The target is a DUF2489 domain-containing protein from an unclassified Brevundimonas.

Target sequence: MTIDWSIITDWVQAIGSVAAVWAAFAIFSRQNREHNAREQNAAEAKITAARAVLKRSHEAIRRAHSKMTRSAKTTFALGNVSATEEDLDECIDLLCSVPLFELPSTDLVTRVMDARYWLNTARRRTEKVREALEAGASMDKDLYKDPLNHLTQAADF

Starting binder, a 64-residue minibinder: MSEEQERLYAQGKWLAEYAREKGGFTAEEVEEAMERFREQNFKSLESFIEILAKIAEKKAKKKR

Predicted structure:
Amino acid sequence: MTIDWSIITDWVQAIGSVAAVWAAFAIFSRQNREHNAREQNAAEAKITAARAVLKRSHEAIRRAHSKMTRSAKTTFALGNVSATEEDLDECIDLLCSVPLFELPSTDLVTRVMDARYWLNTARRRTEKVREALEAGASMDKDLYKDPLNHLTQAADF
Amino acid sequence: MSEEQERLYAQGKWLAEYAREKGGFTAEEVEEAMERFREQNFKSLESFIEILAKIAEKKAKKKR
């Protein structure tokens, strides 16, 4: 099954009633699907798409952490920093594109918001790695530990 | 504020900005929501989402 963000966005854009959409989202989240098969399929597609973005984000942090903990300092070069920055920036962009008010549950909204927070934290810490390499200073091998732990939890559903 | 409360405040600000930009909330409505979130000592994201939903329900009822 391919991830198709156009399915998620097709719900978007009843201009002028977005607050009513938010109320419907909250009611929908609490009452669950009421037996509409079309609504159930749309909800499952959104869950699948959100899961894919969260899993990709989790793998990006996992790769960054693995590079930091398994490599000697000389093999964690500025090229590795740049690759990590690109990886994290791509995932942050994907998370920011998730239409939060169209997600089928508040749990999923909080997972996406947690993932975005910890990816941004990892991104800021990657700047510290670049600074340390340029200065010849030692690096904290646990820089990505907390972001990884939280992304593991956000993606585990 | 604790580290957890600082994180919740930051996430709340992000959701508030999203509600303004994509959610059709006015600045006044978002400020009301943030005030209520602060009064709860930034309890949880779920509680902030519920605050926003209640404001949206009030708005929908007034239009009737």
């Amino acid at each position: 099954m391919t991830i198709d963000w156009s399915i998620i966005t097709d719900w978007v854009q009843a201009i002028g009633s977005v607050a009513a959409v938010w109320a419907a989202f909250a009611i929908f989240s609490r009452q669950n699907r009421e037996h509409n098969a079309r609504e159930q399929n749309a909800a499952e597609a959104k869950i699948t798409a959100a899961r894919a973005v969260l899993k990709r984000s989790h793998e990006a942090i996992r790769r960054a952490h693995s590079k930091m903990t398994r490599s000697a300092k000389t093999t964690f070069a500025l090229g590795n920093v740049s690759a990590t920055e690109e990886d994290l920036d791509e995932c942050i962009d994907l998370l920011c594109s998730v239409p939060l008010f169209e997600l089928p549950s508040t749990d999923l909204v909080t997972r996406v918001m947690d993932a975005r927070y910890w990816l941004n934290t990892a991104r800021r810490r990657t700047e510290k790695v670049r600074e340390a390499l340029e200065a010849g200073a030692s690096m904290d091998k646990d820089l990505y530990k907390d972001p990884l732990n939280h992304l593991t939890q956000a993606a585990d559903f | 504020m604790s580290e957890e409360q600082e994180r919740l405040y930051a996430q709340g600000k992000w959701l508030a900005e999203y509600a303004r930009e994509k959610g059709g909330f006015t600045a006044e409505e978002v400020e009301e929501a943030m005030e209520r979130f602060r009064e709860q000592n930034f309890k949880s994201l779920e509680s902030f989402i519920e605050i926003l939903a209640k404001i949206a329900e009030k708005k929908a009822k007034k239009k009737r």

Every structure and binding outcome here is a computed prediction, with nothing measured.

## Step 1: S2T and K63A

What happens to binding if we go with S2T and K63A? It is predicted to improve. The substitutions sit at opposite ends of the binder, in a loop and in helix 3, and neither position holds a steady contact with the target before or after. The binder shifts, but the contacts don't explain the gain. Both are carried forward.

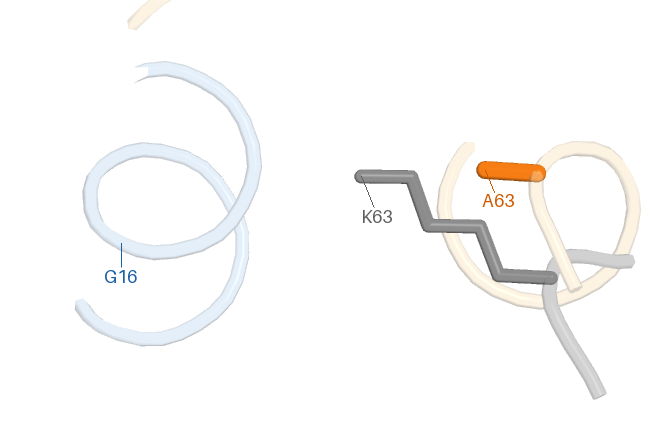
K63A near target G16, with the old side chain in gray, the new one in orange and target residues in blue. Here and below, any dashes link polar atoms that lie close in one sampled model; the text counts only contacts that most of the models share.

## Step 2: G23A and E57A

Would G23A and E57A be worth keeping? No, predicted binding falls sharply. Binder loop residue G23 only grazes target F101, whereas alanine rests against it, and the pose moves. Position 57 in helix 3 stays off the interface. The added methyl may crowd F101 or restrict a turn that needs glycine, though E57A could also contribute.

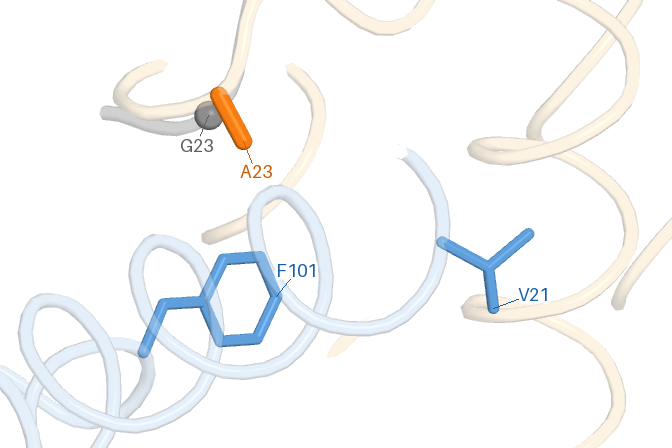
G23A with target V21 and F101.

## Step 3: A19P and I49M

Is the A19P and I49M variant a gain, a loss or neutral? A large predicted loss, with no reliable bound arrangement. In the running best, A19 in helix 1 touches target F101, and I49 in helix 3 lies against target T106 and V109. Proline disrupts helical hydrogen bonding, making it the likelier culprit, but the longer, more flexible methionine may also fit poorly.

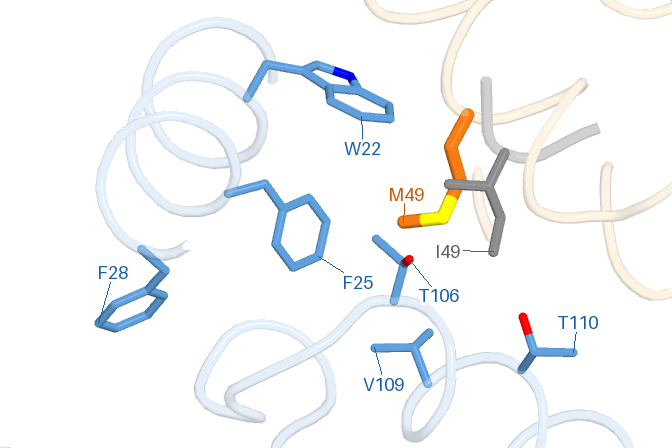
I49M with target W22, F25, F28, T106, V109 and T110.

## Step 4: L8Y and I49L

How would we sum up the effect of L8Y and I49L? Stronger predicted binding. Position 8 in helix 1 has no lasting target contact as either residue. At 49, leucine keeps the contact with target V109 but gives up T106, and binder R7 loses a salt bridge to target D114.

These contacts don't account for the gain. Leucine generally suits a helix better than isoleucine, which may help, but neither substitution can take sole credit. Both join the running best.

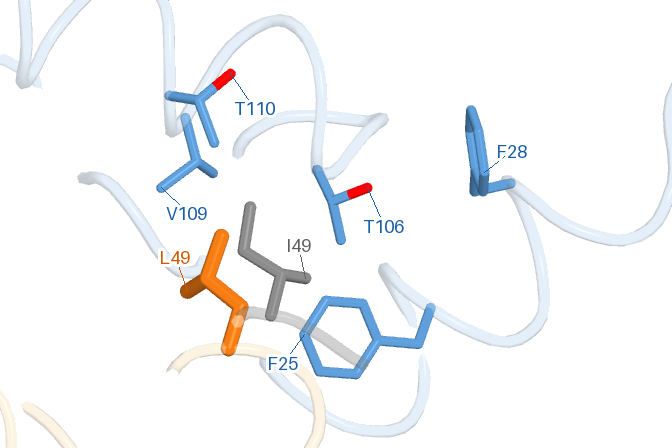
I49L with target F25, F28, T106, V109 and T110.

## Step 5: E46T and L52R

If the running best acquires E46T and L52R, which way does binding move? Steeply downward, in the prediction, and the binder's placement becomes uncertain. Both sit in helix 3, where E46 touches target T110 and L52 has no steady target contact. Threonine is less comfortable in a helix than glutamate, and arginine puts a charge where a hydrophobic side chain was. Either could be responsible.

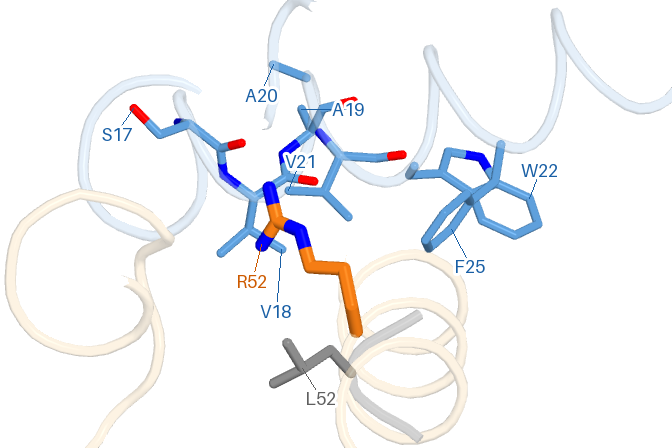
L52R laid onto the earlier pose, with target S17 through W22 and F25.

## Step 6: G23A and L52R

What happens when G23A is paired with L52R? Modelled binding gets much weaker, and no dependable complex emerges. Binder G23 brushes target S17 and F101 in the running best, while L52 stays clear of the target. Each substitution has already appeared in a losing pair, so this step cannot separate them.

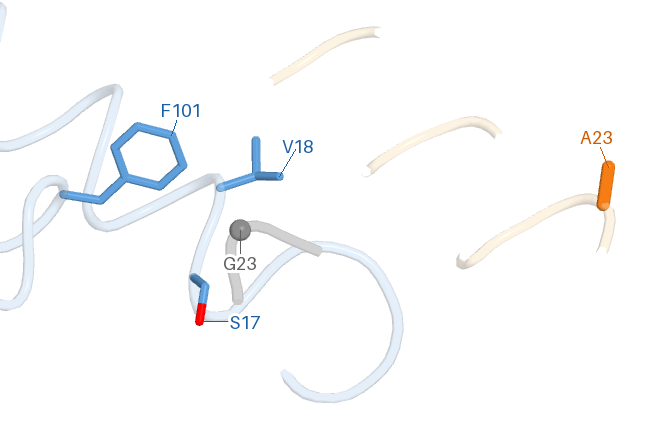
G23A laid onto the earlier pose, with target S17, V18 and F101.

## Step 7: R20Q and L52R

Would R20Q and L52R be worth adopting? No, binding is expected to decline severely, again without a convincing pose. Neither R20 in helix 1 nor L52 has a steady hold on the target, so direct contacts offer no explanation. Arginine to glutamine is usually mild in a helix, which points suspicion toward the recurring L52R.

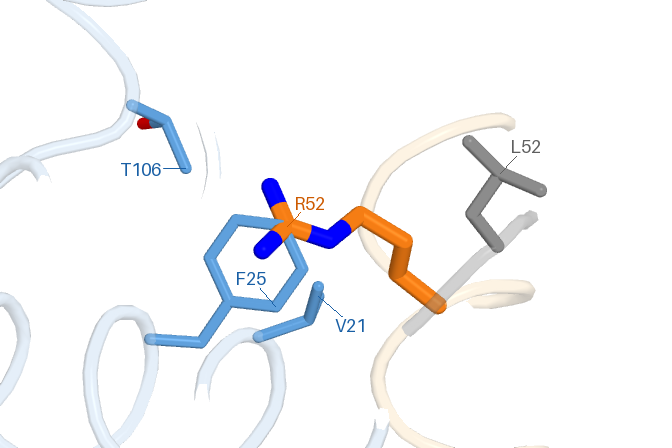
L52R laid onto the earlier pose, with target V21, F25 and T106.

## Step 8: N41G and L52R

Do N41G and L52R count as a gain, a loss or neutral? A heavy predicted loss, with the binder's position unresolved. Binder N41 sits in a loop without steady target contact, like L52 in its helix. L52R has now fared badly with four different partners, making it the probable common cause. Perhaps leucine supports the binder's own core, where a charge would be costly.

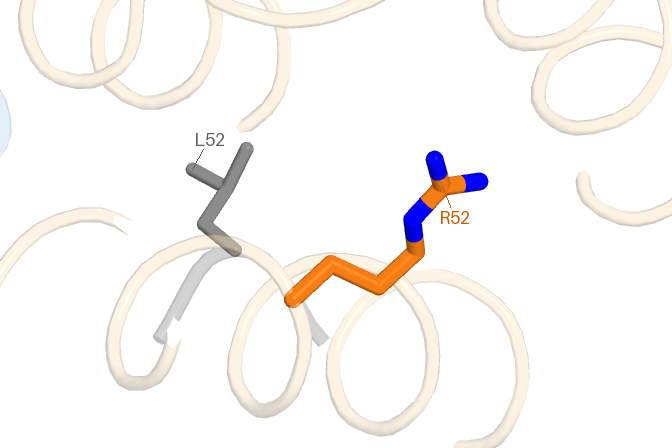
L52R laid onto the earlier pose, with no target residue close enough to draw.

## Step 9: A10I and K61A

What is the binding consequence of A10I and K61A? A large predicted improvement. In helix 1, A10 scarcely reaches target Y117, while isoleucine settles against it. Position 61 in helix 3 remains off the interface.

The pose adjusts too. Binder Q11 gains contact with target M113, W14 with Y117 and Y18 with P99, while W14 leaves target L100 and L15 leaves F101. A larger hydrophobic side chain covering the tyrosine ring is a plausible source of the gain, although A10I is not tested alone. Both substitutions are carried forward.

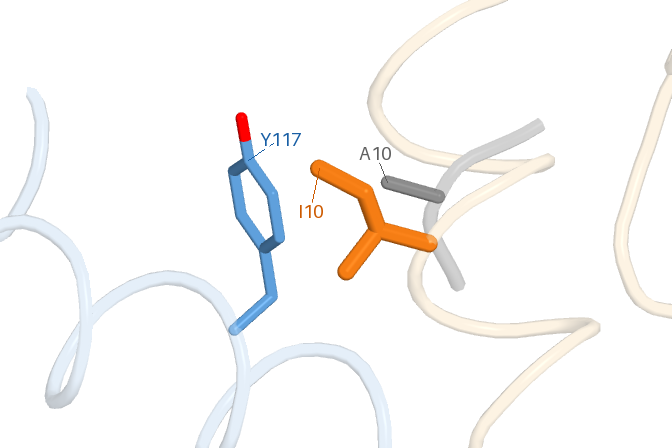
A10I with target Y117.

## Step 10: G24I and E46M

Where would G24I and E46M take binding? Far downward, according to the prediction. Isoleucine at binder loop position 24 reaches target F101, which glycine did not. Methionine at 46 meets target T106, where glutamate only skimmed T110. As the binder moves, its L15 trades target M113 for L100 and F101. The new hydrophobic contacts may be pulling helix 1 out of a better seat, or the loop may need its glycine.

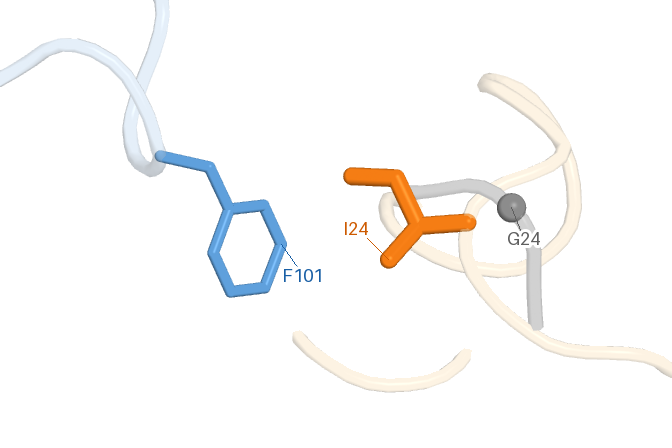
G24I with target F101, the old binder laid onto the new pose.

## Step 11: R7L and L52F

What happens if we go with R7L and L52F? Predicted binding weakens drastically, and no trustworthy pose is found. R7 in helix 1 lies along target Y117 and W118, and binder L52 now lightly touches target F101. Leucine lacks arginine's reach and polar tip, while phenylalanine may be too bulky for position 52. The two effects can't be disentangled.

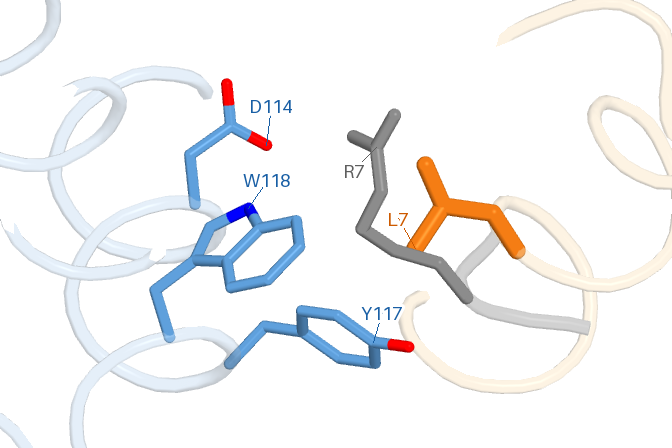
R7L with target D114, Y117 and W118.

## Step 12: R7Q and E46H

Would R7Q and E46H earn a place in the design? Not especially, as predicted binding hardly changes. Glutamine at 7 keeps target Y117, loses W118 and forms a hydrogen bond to D114. Histidine at 46 sits more firmly against target T110, and the pose shifts. The gains and losses may cancel, and arginine itself appears dispensable at 7. The running best stays as it is.

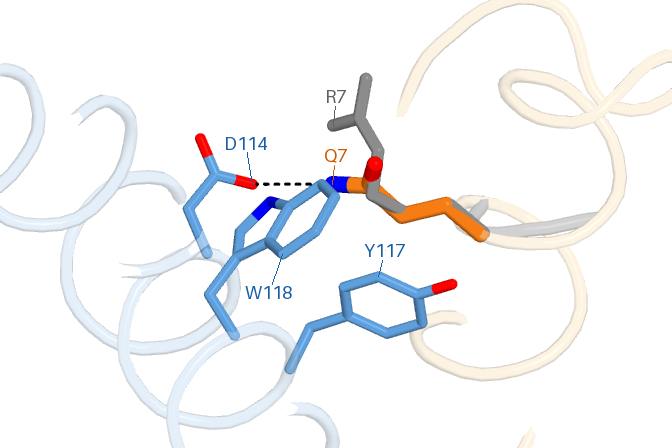
R7Q with target D114, Y117 and W118, the old binder laid onto the new pose.

## Step 13: L15Q and F25Y

Are L15Q and F25Y a gain, a loss or neutral? A major predicted loss, leaving the bound arrangement in doubt. Binder L15 in helix 1 rests on target M113, and binder F25 in the loop rests on target F101. Both substitutions bring polar groups to greasy contacts, where an amide or hydroxyl could shed water without finding a hydrogen-bonding partner.

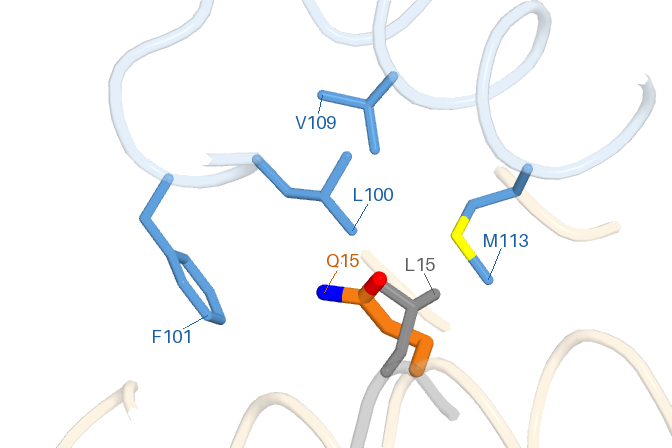
L15Q with target L100, F101, V109 and M113.

## Step 14: G23A and L49I

What is the net effect of G23A and L49I? Reduced predicted binding. Alanine at 23 again presses on target F101. At 49, the restored isoleucine touches target T106 and V109, as leucine does in the running best. The binder shifts, its L15 swapping target M113 for F101 and its L45 losing target T110. As in step 10, added bulk in the loop accompanies L15 leaving M113, though L49I may share the blame.

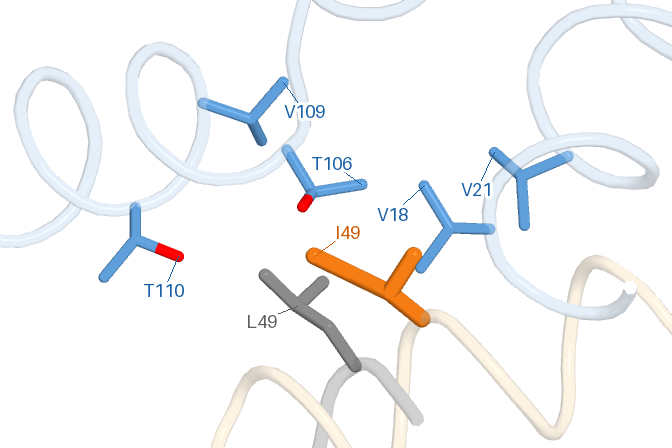
L49I with target V18, V21, T106, V109 and T110.

## Step 15: L15P and G23V

If the running best takes on L15P and G23V, where does binding go? The prediction sends it far down, with no credible pose. Proline removes the leucine that meets target M113 and probably distorts helix 1. Valine adds more bulk than alanine beside target F101, where glycine makes only glancing contact. Either change might be enough.

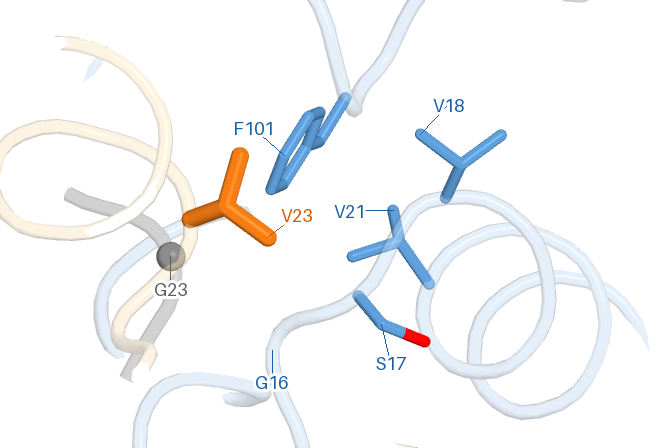
G23V laid onto the earlier pose, with target G16, S17, V18, V21 and F101.

## Step 16: E46D and A56L

What do E46D and A56L do to binding? Very little, in the prediction. Aspartate at 46 keeps the charge and makes faint contact with target T106 and T110, much as glutamate did with T110. Position 56, also in helix 3, makes no steady contact as either residue. The pose moves, but these positions seem peripheral, and neither substitution is kept.

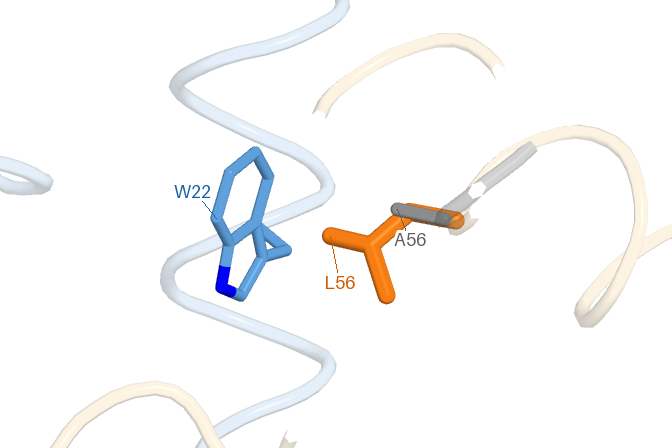
A56L with target W22, the old binder laid onto the new pose.

## Step 17: Q11I and W14Y

Would Q11I and W14Y be worth keeping? No, computed binding drops steeply and the pose becomes unreliable. Both sit in helix 1. Q11 hydrogen-bonds to target D114 and the backbone of M113, and also lies against M113 and Y117. W14 spans target M113, R116, Y117 and N120. Isoleucine's side chain cannot make those hydrogen bonds and tyrosine covers less surface than tryptophan, so both plausibly contribute.

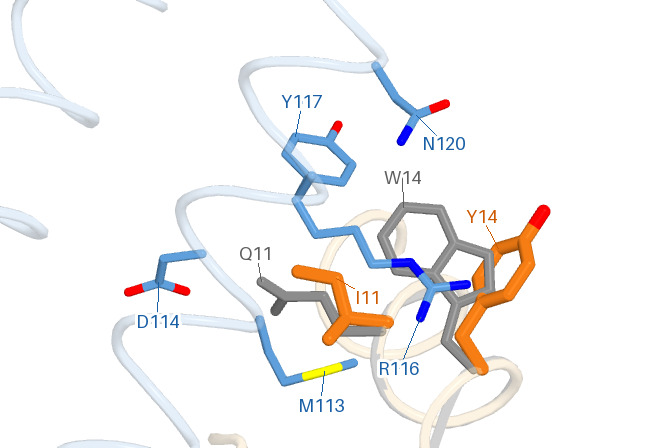
Q11I and W14Y laid onto the earlier pose, with target M113, D114, R116, Y117 and N120.

## Step 18: E46G and A53V

Do E46G and A53V amount to a gain, a loss or neither? A predicted loss. Glycine at 46 gives up the light contact with target T110, while valine at 53 reaches target F28, which alanine did not, and the binder shifts. Both new residues favor helices less than the ones they replace, so a less stable helix 3 may outweigh the added contact.

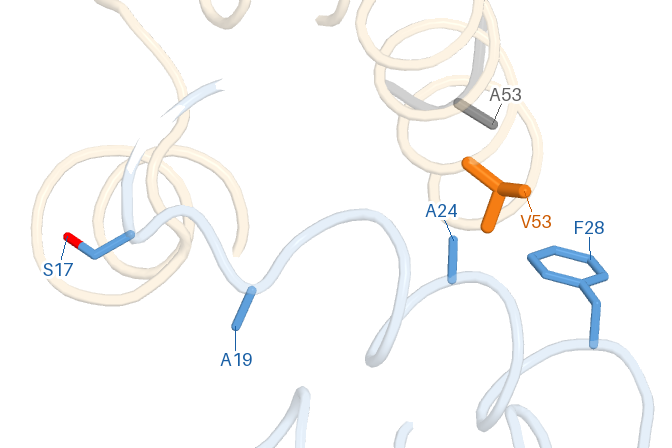
A53V with target S17, A19, A24 and F28.

## What the target wants

The best design overall comes from step 9 and carries S2T, L8Y, A10I, I49L, K61A and K63A. It is predicted to bind far better than the starting binder, and its interface is modelled with confidence.

Final sequence: MTEEQERYYIQGKWLAEYAREKGGFTAEEVEEAMERFREQNFKSLESFLEILAKIAEKKAAKAR

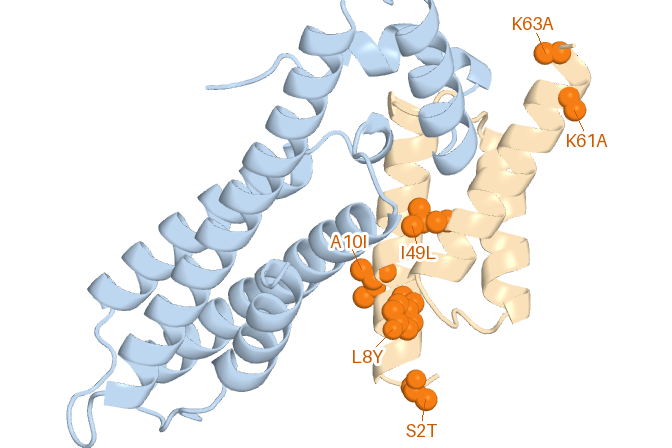
The whole final complex, with the target in pale blue, the binder in pale orange and side chains that differ from the start as orange spheres.

The predictions favor a largely hydrophobic grip on the target's surface from P99 to N120, led by binder helix 1. They favor isoleucine at 10 against target Y117, glutamine at 11 for hydrogen bonds to D114 and the M113 backbone, a broad tryptophan at 14, and leucine at 15 on M113. Position 7 accepts a long polar side chain, arginine or glutamine, beside target Y117.

Binder Y18 lies across target P99, L100 and F101 and hydrogen-bonds to the backbone of the latter two, while binder A19 and F25 also meet F101. From helix 3, leucines at 45 and 49 cover target T106, V109, T110 and M113. Position 46 is more forgiving, with histidine and aspartate each appearing in a neutral pair.

Since the substitutions all come in pairs, individual preferences remain inferences. The predictions argue against proline in helix 1, added polarity at binder positions 15 and 25, anything larger than glycine at 23 and 24, and arginine or phenylalanine in place of L52. They favor extra hydrophobic contact at target Y117, whereas extra bulk against F101 repeatedly comes with weaker predicted binding.